Interviewer: The target is an acyltransferase from Gammaproteobacteria, possibly just one domain of it: MKVFKCYELPSQVILKGEFDETCEVSFSQESLKALELGKLKLRIHKHGGRKAKISSLNISIESISGNISIFVGNDNSSVSLGLNTIGAYDLRLWRTSKIVIGKYTTSNGVRIVCNNSEFICGEDCMFSDNILIQSADQHGIVDLEAGAIINNNYKSVVLGNHVWLGRNSTITANASIGEGAVIGTAATVTSKIPAKVIAVGVPARVIKENHTWCRSPVSLDLFAKQYIDEIC

The starting binder is this nanobody: QVQLVETGGGLVQAGGSLRLSCATSGFTSIIVISGWYRQAPGKERELVASIRNDGKIYYADSVKGRFTISRDNAKNTISLEMNSLKPDDTAVYYCNIAISEGGYTENWGQGTQVTVSS

Computed backbone of the complex, before any changes:
Amino acid sequence: MKVFKCYELPSQVILKGEFDETCEVSFSQESLKALELGKLKLRIHKHGGRKAKISSLNISIESISGNISIFVGNDNSSVSLGLNTIGAYDLRLWRTSKIVIGKYTTSNGVRIVCNNSEFICGEDCMFSDNILIQSADQHGIVDLEAGAIINNNYKSVVLGNHVWLGRNSTITANASIGEGAVIGTAATVTSKIPAKVIAVGVPARVIKENHTWCRSPVSLDLFAKQYIDEIC
Amino acid sequence: QVQLVETGGGLVQAGGSLRLSCATSGFTSIIVISGWYRQAPGKERELVASIRNDGKIYYADSVKGRFTISRDNAKNTISLEMNSLKPDDTAVYYCNIAISEGGYTENWGQGTQVTVSS
Repeated sequence: MKVFKCYELPSQVILKGEFDETCEVSFSQESLKALELGKLKLRIHKHGGRKAKISSLNISIESISGNISIFVGNDNSSVSLGLNTIGAYDLRLWRTSKIVIGKYTTSNGVRIVCNNSEFICGEDCMFSDNILIQSADQHGIVDLEAGAIINNNYKSVVLGNHVWLGRNSTITANASIGEGAVIGTAATVTSKIPAKVIAVGVPARVIKENHTWCRSPVSLDLFAKQYIDEIC
Repeated sequence: QVQLVETGGGLVQAGGSLRLSCATSGFTSIIVISGWYRQAPGKERELVASIRNDGKIYYADSVKGRFTISRDNAKNTISLEMNSLKPDDTAVYYCNIAISEGGYTENWGQGTQVTVSS
């Protein structure tokens, strides 16, 4: 891994806004090569109305192709895109937040919003397109009996290994999705989905058990076969 | 265009050894996982061994301890060293790679025959 301060970033990285000396961005050798060849595009933007420089940001990129946009509003956030991650990621971090994308995960288009919260996915996940992961609400929900905000706690959204998020799906705060699960087109996940199931609908419900997925429509591909042979 | 060429197959006596090689070319993308499959007559194609570019290796139980998969990143070649061969290892052996293009595109070789005589 090669580590950069924000003011030392390669010219291929689009940097907007002010970041102090405590912010670090690291790249694998393959990611740096991908940036130089134009196969990987990276934007890092300060967002929101805060005038102070962003501090204590840690970004680790081991992606090999695609379009990554990272928007940061506050201090003390981290983003990790693991080995051989591919595709389109729109990552938005407010307050102390964390995003971890596991090795070999691919995305055709996901927006992940964290606000005093985290999103973590395992290896070899497949994100279709137009996916929204809202790991925390961005505004208060008030219980009228208590007279108090009920959603100002740290939230976590966790996906296991080998999870498929179907096109137009939405994942909300406190959701978890077990390894090997499939989330159907346009489904909204608001709670725990077990491993190795197919879940569909709004809110998502299990319709098949003891099922998983593979990237090829006609044969078991290497990643799926390895997953099935080792874990199942 | 992606090309995979297997070499090293042939006829060998039981207990013998062979080294299969898969030369890959025609792409600029990274090989993220590669493997060897085999298919005996009348049987389904089965995964024999695979190697991820992070170094994680898998072997089928039937070949564990006898076969060794390796990868030469500089030459874009995948090898399968097969020792202590048994008649049951007789099959067509296929190289397979997934490259980082298009969200992991799999590519297959044409196969090489391995025949183990008793």

Designer: Nothing here has been assayed; every structure and every effect on binding is a model's prediction.

Interviewer: Numbering the nanobody sequentially, can its p.Ser34Thr + p.Arg52Ile variant out-bind the starting design, our template?

Designer: No, it is predicted to fall far short, so the template stays. Binder Arg52, in CDR2, forms a salt bridge with target Glu123, while Ser34 in CDR1 only grazes target Leu222. The variant has no reliable docking. Isoleucine cannot pair with a charge, which may explain this, though the mutations aren't separated.

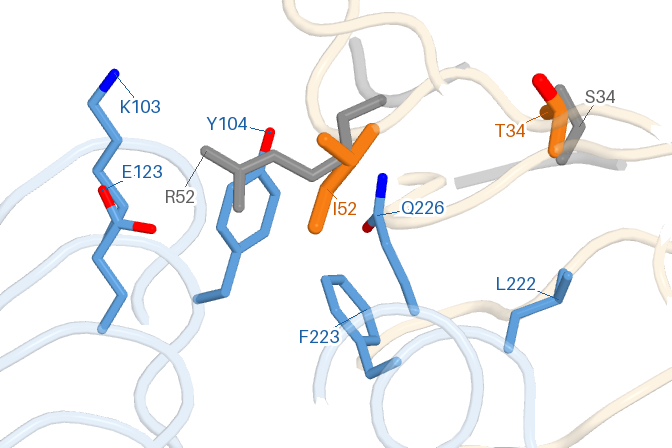
The p.Ser34Thr + p.Arg52Ile variant is overlaid on the earlier pose near target Glu123 and Leu222, with old side chains gray, new ones orange and target residues blue. These views use one predicted model apiece and draw its polar contacts as dashes; the description keeps to bonds found in a majority of the models.

Interviewer: How does p.Ser34Phe + p.Tyr104Gly alter recognition of the target?

Designer: Predicted recognition worsens. The binder's Tyr104, in CDR3, hydrogen-bonds to the target backbone and rests against target Ile86, Arg215 and Phe223. Glycine, with no side chain, merely brushes target Asp221, and Phe34 adds little. New contacts elsewhere apparently don't make up for the ring.

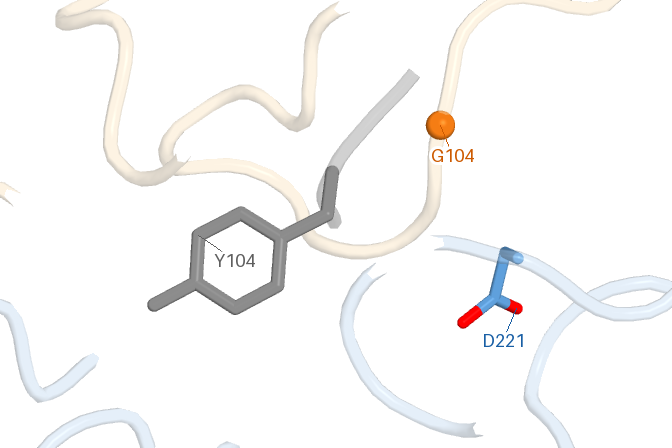
Here p.Tyr104Gly appears by target Asp221, with the old binder overlaid on the new pose.

Interviewer: Should p.Ser29Gly + p.Ile33Arg + p.Tyr104Phe go into affinity maturation?

Designer: No, it seems to undermine predicted binding severely. Binder Ser29 hardly meets the target, but Ile33 in CDR1 sits against target Leu222 and Phe223, an oily patch ill suited to arginine's charge. Phe104 also lacks tyrosine's hydroxyl. Without a trustworthy model of the complex, I can't divide the blame.

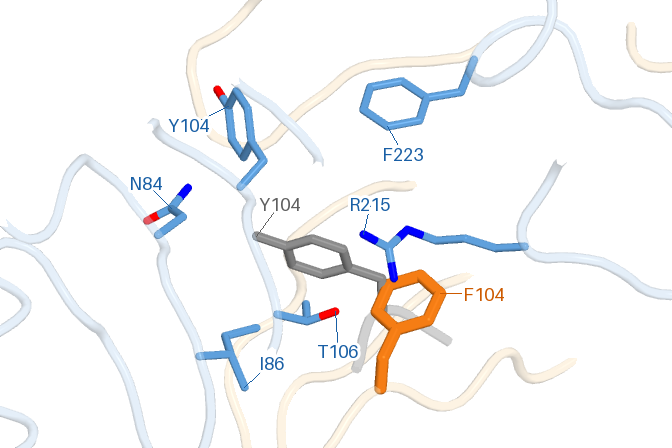
The p.Tyr104Phe site is shown with target Asn84, Ile86, Arg215 and Phe223.

Interviewer: Is the p.Ser50Val + p.Asp54Leu + p.Tyr104Leu version a better binder than the template?

Designer: No, it's predicted to be far poorer, with no clear placement. In CDR2, binder Ser50 skims target Gln226, and Asp54 forms a salt bridge with target Lys103. Leucine can reproduce neither that bridge nor the hydrogen bonds of binder Tyr104, so lost polar pairing is a plausible cause.

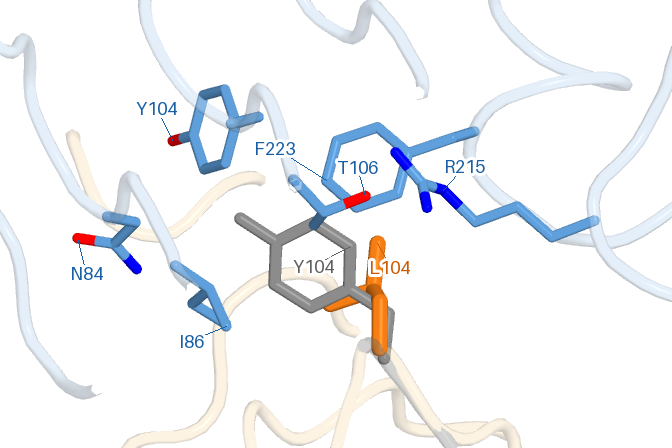
An overlay on the earlier pose shows p.Tyr104Leu near target Asn84, Ile86 and Phe223.

Interviewer: Can p.Ile30Phe + p.Ile33Pro + p.Ser34Ala out-bind the template?

Designer: No, it falls far short in the prediction and finds no convincing fit. These mutations all lie in CDR1, where Ile30 leans on target Glu30 and Ile64. Phenylalanine may crowd that spot, and proline could distort the loop over target Leu222 and Phe223.

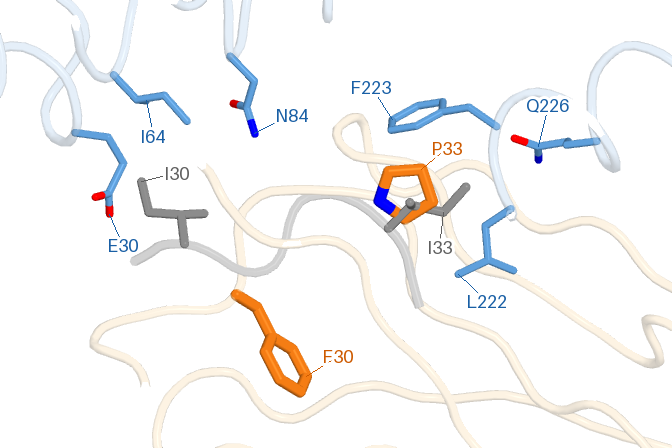
The p.Ile30Phe and p.Ile33Pro mutations are laid onto the earlier pose beside target Ile64, Leu222 and Phe223.

Interviewer: What does p.Thr28Ile + p.Asn96Leu + p.Tyr104His do to recognition?

Designer: Modelled recognition worsens sharply. Binder Ile28 makes no lasting contact, and Leu96 touches target Leu222 as asparagine does. Binder His104 keeps a hydrogen bond to the backbone of the target's Tyr104 but loses target Asn84 and Ile86. Those losses may contribute, but don't fully explain so large a drop.

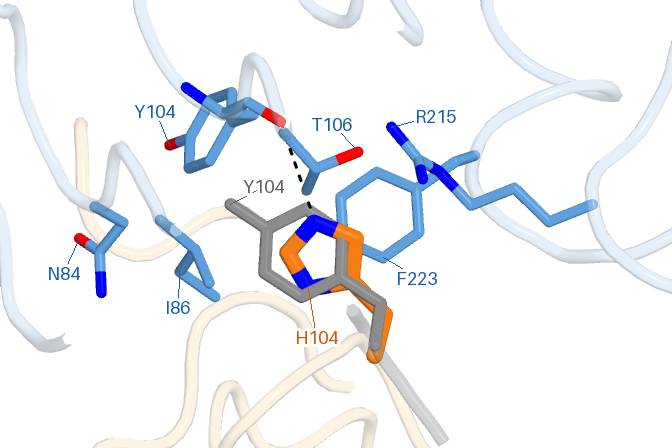
This view shows p.Tyr104His among target Asn84, Ile86, Tyr104 and Phe223.

Interviewer: Does p.Asn53Ile + p.Tyr58Lys belong in affinity maturation?

Designer: No, it is expected to damage binding badly, and the docking becomes uncertain. Binder Asn53 hydrogen-bonds to target Asn84 and Tyr104, which isoleucine's side chain cannot do. Binder Tyr58 lies against target Gln226 and Asp229; lysine complements the charge there but gives up the broad ring.

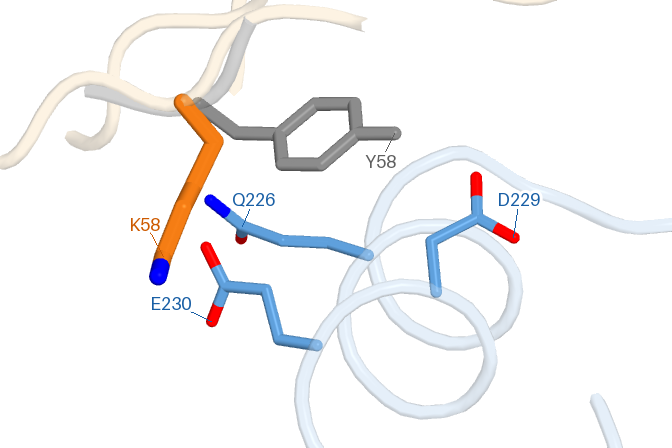
Overlaid on the earlier pose, p.Tyr58Lys faces target Gln226, Asp229 and Glu230.

Interviewer: Would p.Ser50Ala + p.Asp54Thr make a better binder?

Designer: No, a much poorer one by prediction, without a dependable binding position. Ser50 makes only glancing contact, so I suspect the binder's Asp54. Threonine is polar but neutral and cannot keep the salt bridge to target Lys103. The template is still the starting design.

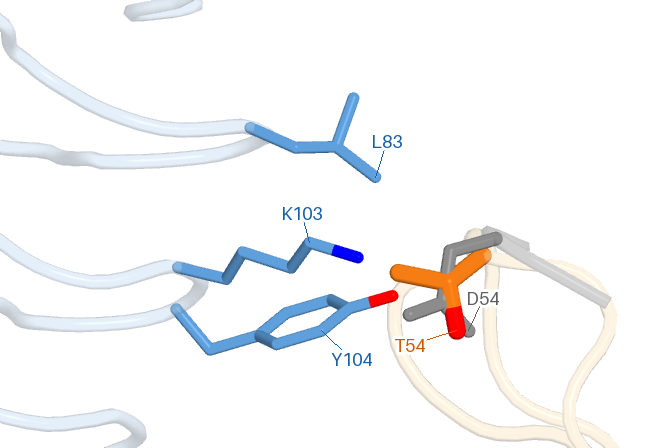
The p.Asp54Thr mutation is superimposed on the earlier pose near target Lys103 and Tyr104.

Interviewer: Can the p.Val32Leu + p.Tyr104Met + p.Glu106Asp variant out-bind it?

Designer: Yes, it is predicted to, and it becomes the template. In CDR1, Leu32 keeps valine's contacts with target Asn84, Tyr104 and Phe223, perhaps filling the space better. Binder Met104 leaves tyrosine's site for target Asp221. Binder Glu106 sat close to that same negative residue, whereas the shorter Asp106 just brushes target Ser216 and Val218. Relieved repulsion may outweigh the lost contacts, but no mutation is isolated.

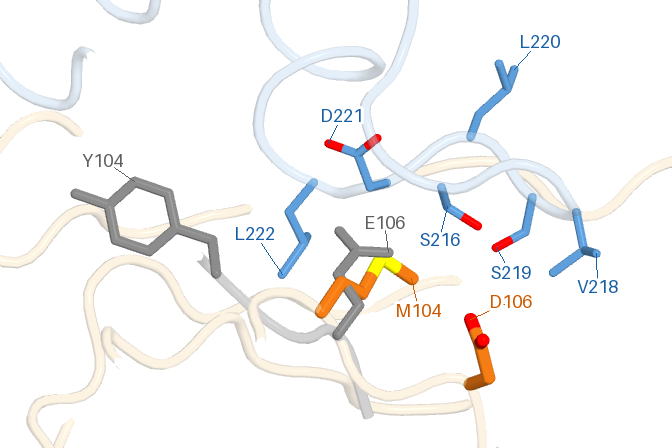
With the old binder overlaid on the new pose, p.Tyr104Met and p.Glu106Asp appear near target Ser216, Val218 and Asp221.

Interviewer: How does p.Ile30Phe + p.Ile33Thr affect the new template's recognition?

Designer: Predicted recognition worsens greatly, leaving no credible arrangement. Binder Ile30 rests on target Ile64, where a ring again may fit poorly. Threonine at binder position 33 offers less nonpolar surface to target Leu222 and Phe223. Either could be responsible.

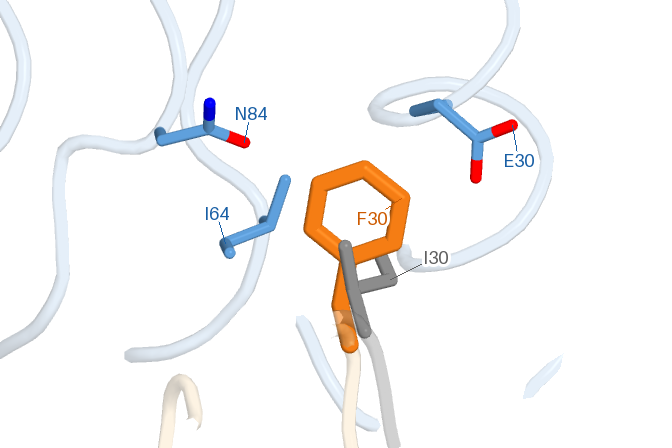
The earlier pose carries an overlay of p.Ile30Phe near target Glu30 and Ile64.

Interviewer: Should p.Leu32Thr + p.Glu101Tyr go forward into maturation?

Designer: No, it seems to weaken predicted binding drastically, and the complex is unresolved. Binder Glu101, in CDR3, only skirts target Lys39. Binder Leu32 nestles against the rings of target Tyr104 and Phe223, which probably suit a small polar threonine less well.

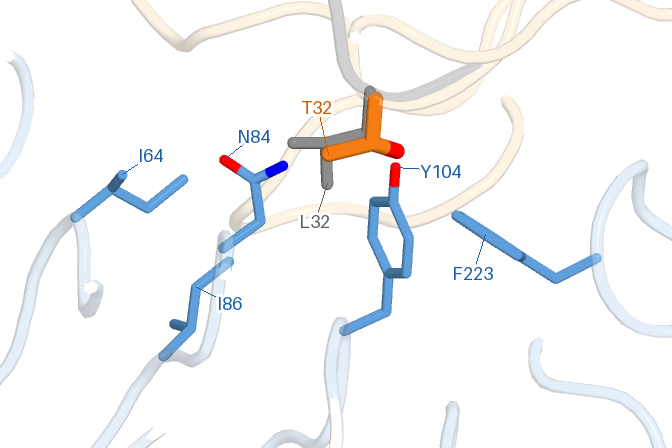
Here p.Leu32Thr is laid onto the earlier pose by target Asn84, Tyr104 and Phe223.

Interviewer: Is p.Ser50Gln + p.Lys56Arg + p.Tyr58Asn a better binder than the template?

Designer: No, it's modelled as far poorer and can't be placed reliably. In this template, binder Ser50 hydrogen-bonds to target Gln226, Lys56 pairs with target Glu230, and Tyr58 lies along that helix, bonding to target Asp229. Arginine keeps the charge, but glutamine may be too long and asparagine too small.

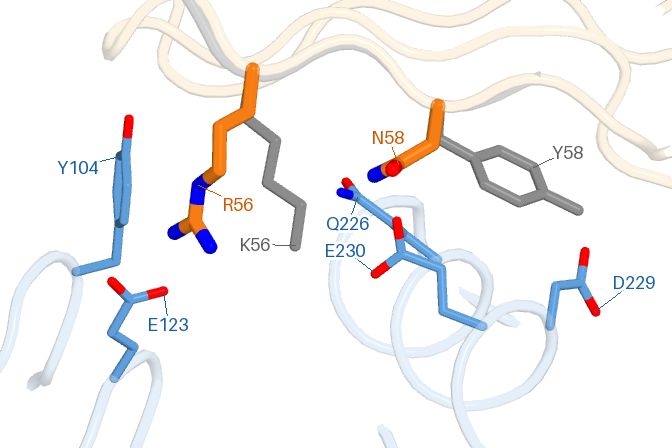
An overlay on the earlier pose places p.Lys56Arg and p.Tyr58Asn near target Gln226, Asp229 and Glu230.

Interviewer: Can p.Ile33Met + p.Met104Phe out-bind the template?

Designer: Yes, by a wide predicted margin, so both mutations enter the template. Binder Met33 keeps a flexible, nonpolar chain on target Leu222 and Phe223. Binder Phe104 extends methionine's contact with target Asp221 to Arg215, Ser216 and Pro217, probably because a flat ring covers more of that loop. Binder Ala98 also gains target Phe223, and Asp106 hydrogen-bonds to target Ser216. The pair shares the credit, and Phe104 fared badly in round three, so its context evidently matters.

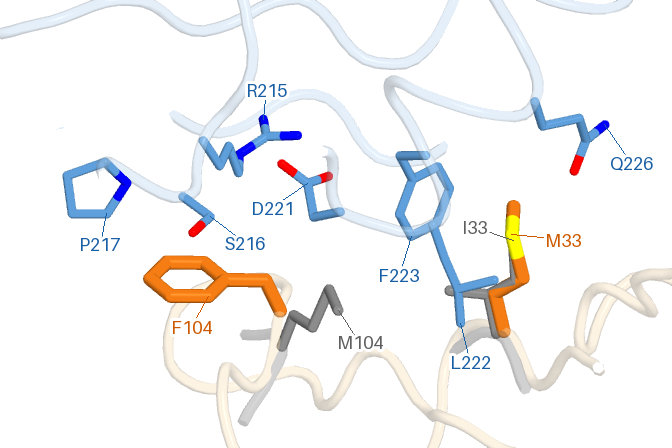
The p.Ile33Met and p.Met104Phe mutations are shown with target Arg215, Pro217, Leu222 and Phe223.

Interviewer: How does p.Arg52Met + p.Gly102Glu change recognition?

Designer: It worsens markedly in the model, with no settled docking. Methionine removes binder Arg52's repulsion with target Lys103, but also its salt bridge to target Glu123. Binder Gly102 hardly reaches target Arg215. As in round one, the bridge looks worth keeping, though another mutation again clouds the comparison.

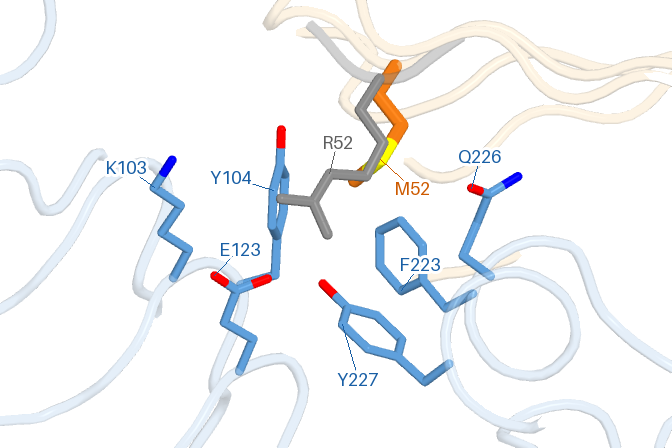
This close-up shows p.Arg52Met with target Lys103, Tyr104 and Glu123.

Interviewer: Should maturation take up p.Leu32Tyr + p.Phe104Gln?

Designer: No, binding is expected to suffer heavily, and no firm pose emerges. Tyrosine may be too bulky where binder Leu32 meets target Tyr104 and Phe223. Glutamine replaces the binder's ring on target Pro217 and its neighbours with a polar chain that probably covers them less well.

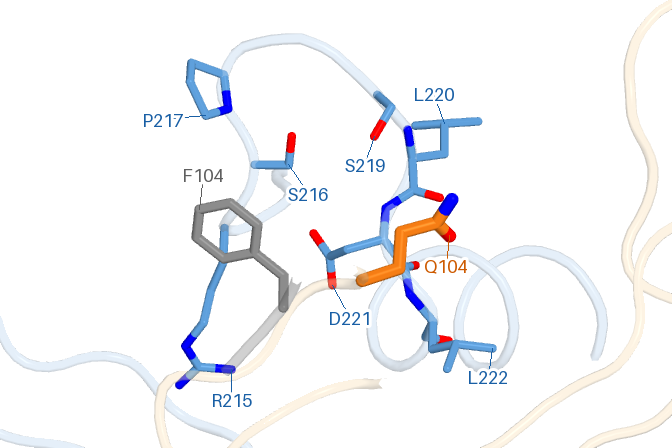
Superimposed on the earlier pose, p.Phe104Gln lies by target Arg215, Pro217 and Asp221.

Interviewer: Is the p.Ser34Asp + p.Gly103Asp + p.Asp106Asn version the better binder?

Designer: No, it's far poorer by prediction. Binder Asp34 still only grazes target Leu222, Asp103 has no stable contact, and Asn106 loses aspartate's hydrogen bonds to target Ser216 and Ser219. Binder Phe104 slips off target Ser216, Pro217 and Asp221 toward Ile86. Despite small gains elsewhere, CDR3's hold on that loop seems undone.

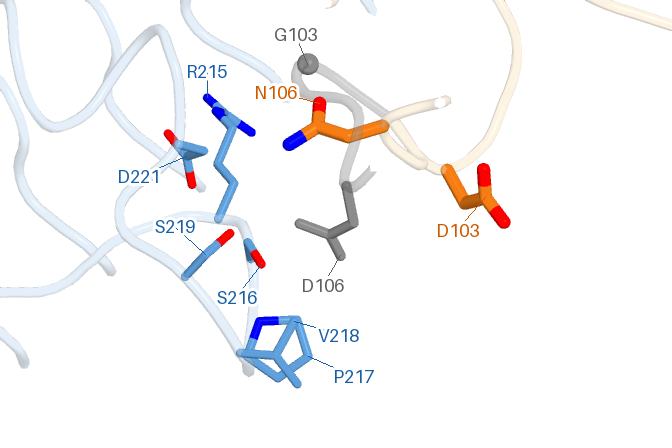
The p.Gly103Asp and p.Asp106Asn mutations appear beside target Ser216, Ser219 and Asp221.

Interviewer: Can p.Asp54Gln + p.Lys56Tyr + p.Gly103Lys out-bind the template?

Designer: No, it is predicted to fall far short, with its placement in doubt. Neutral side chains cannot keep the salt bridges from binder Asp54 to target Lys103 and from binder Lys56 to target Glu230. Lysine also adds positive charge where binder Gly103 skims target Arg215. Any of these might contribute.

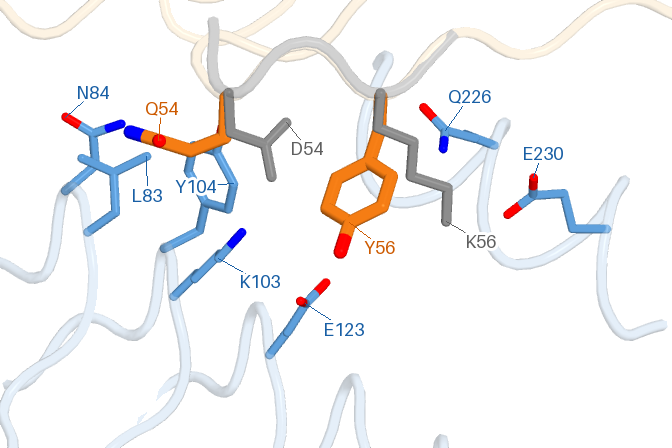
Laid onto the earlier pose, p.Asp54Gln and p.Lys56Tyr are drawn with target Lys103, Tyr104 and Glu230.

Interviewer: Which design comes out best overall?

Designer: The template from round thirteen, carrying p.Val32Leu + p.Ile33Met + p.Tyr104Phe + p.Glu106Asp relative to the start. It is predicted to bind far better than the starting design, with a confidently modelled interface: QVQLVETGGGLVQAGGSLRLSCATSGFTSIILMSGWYRQAPGKERELVASIRNDGKIYYADSVKGRFTISRDNAKNTISLEMNSLKPDDTAVYYCNIAISEGGFTDNWGQGTQVTVSS

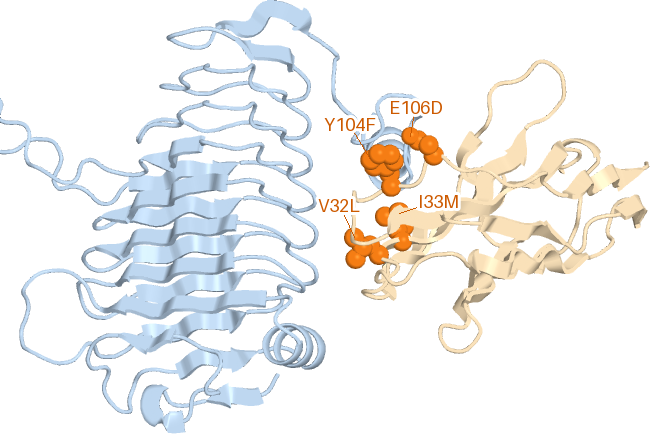
The whole final complex shows the target in pale blue, the binder in pale orange and the side chains that differ from the start as orange spheres.

Interviewer: What does this target want from a binder?

Designer: The predictions favor nonpolar, nonaromatic side chains in CDR1: Ile30 on target Ile64, Leu32 on target Tyr104 and Phe223, and Met33 on target Leu222 and Phe223. In CDR2 they favor matched charges, with Arg52, Asp54 and Lys56 meeting target Glu123, Lys103 and Glu230 respectively. Binder Ser50 and Asn53 supply hydrogen bonds, and Tyr58 lays a ring along the target helix. In CDR3 they favor Phe104 and the short, acidic Asp106 against the target loop from Arg215 to Asp221.

They disfavor neutralizing those CDR2 charges, putting rings at binder positions 30 or 32, placing polar residues at 32 or 33, and charging the CDR3 glycines. Because every round combines mutations, each preference remains an inference.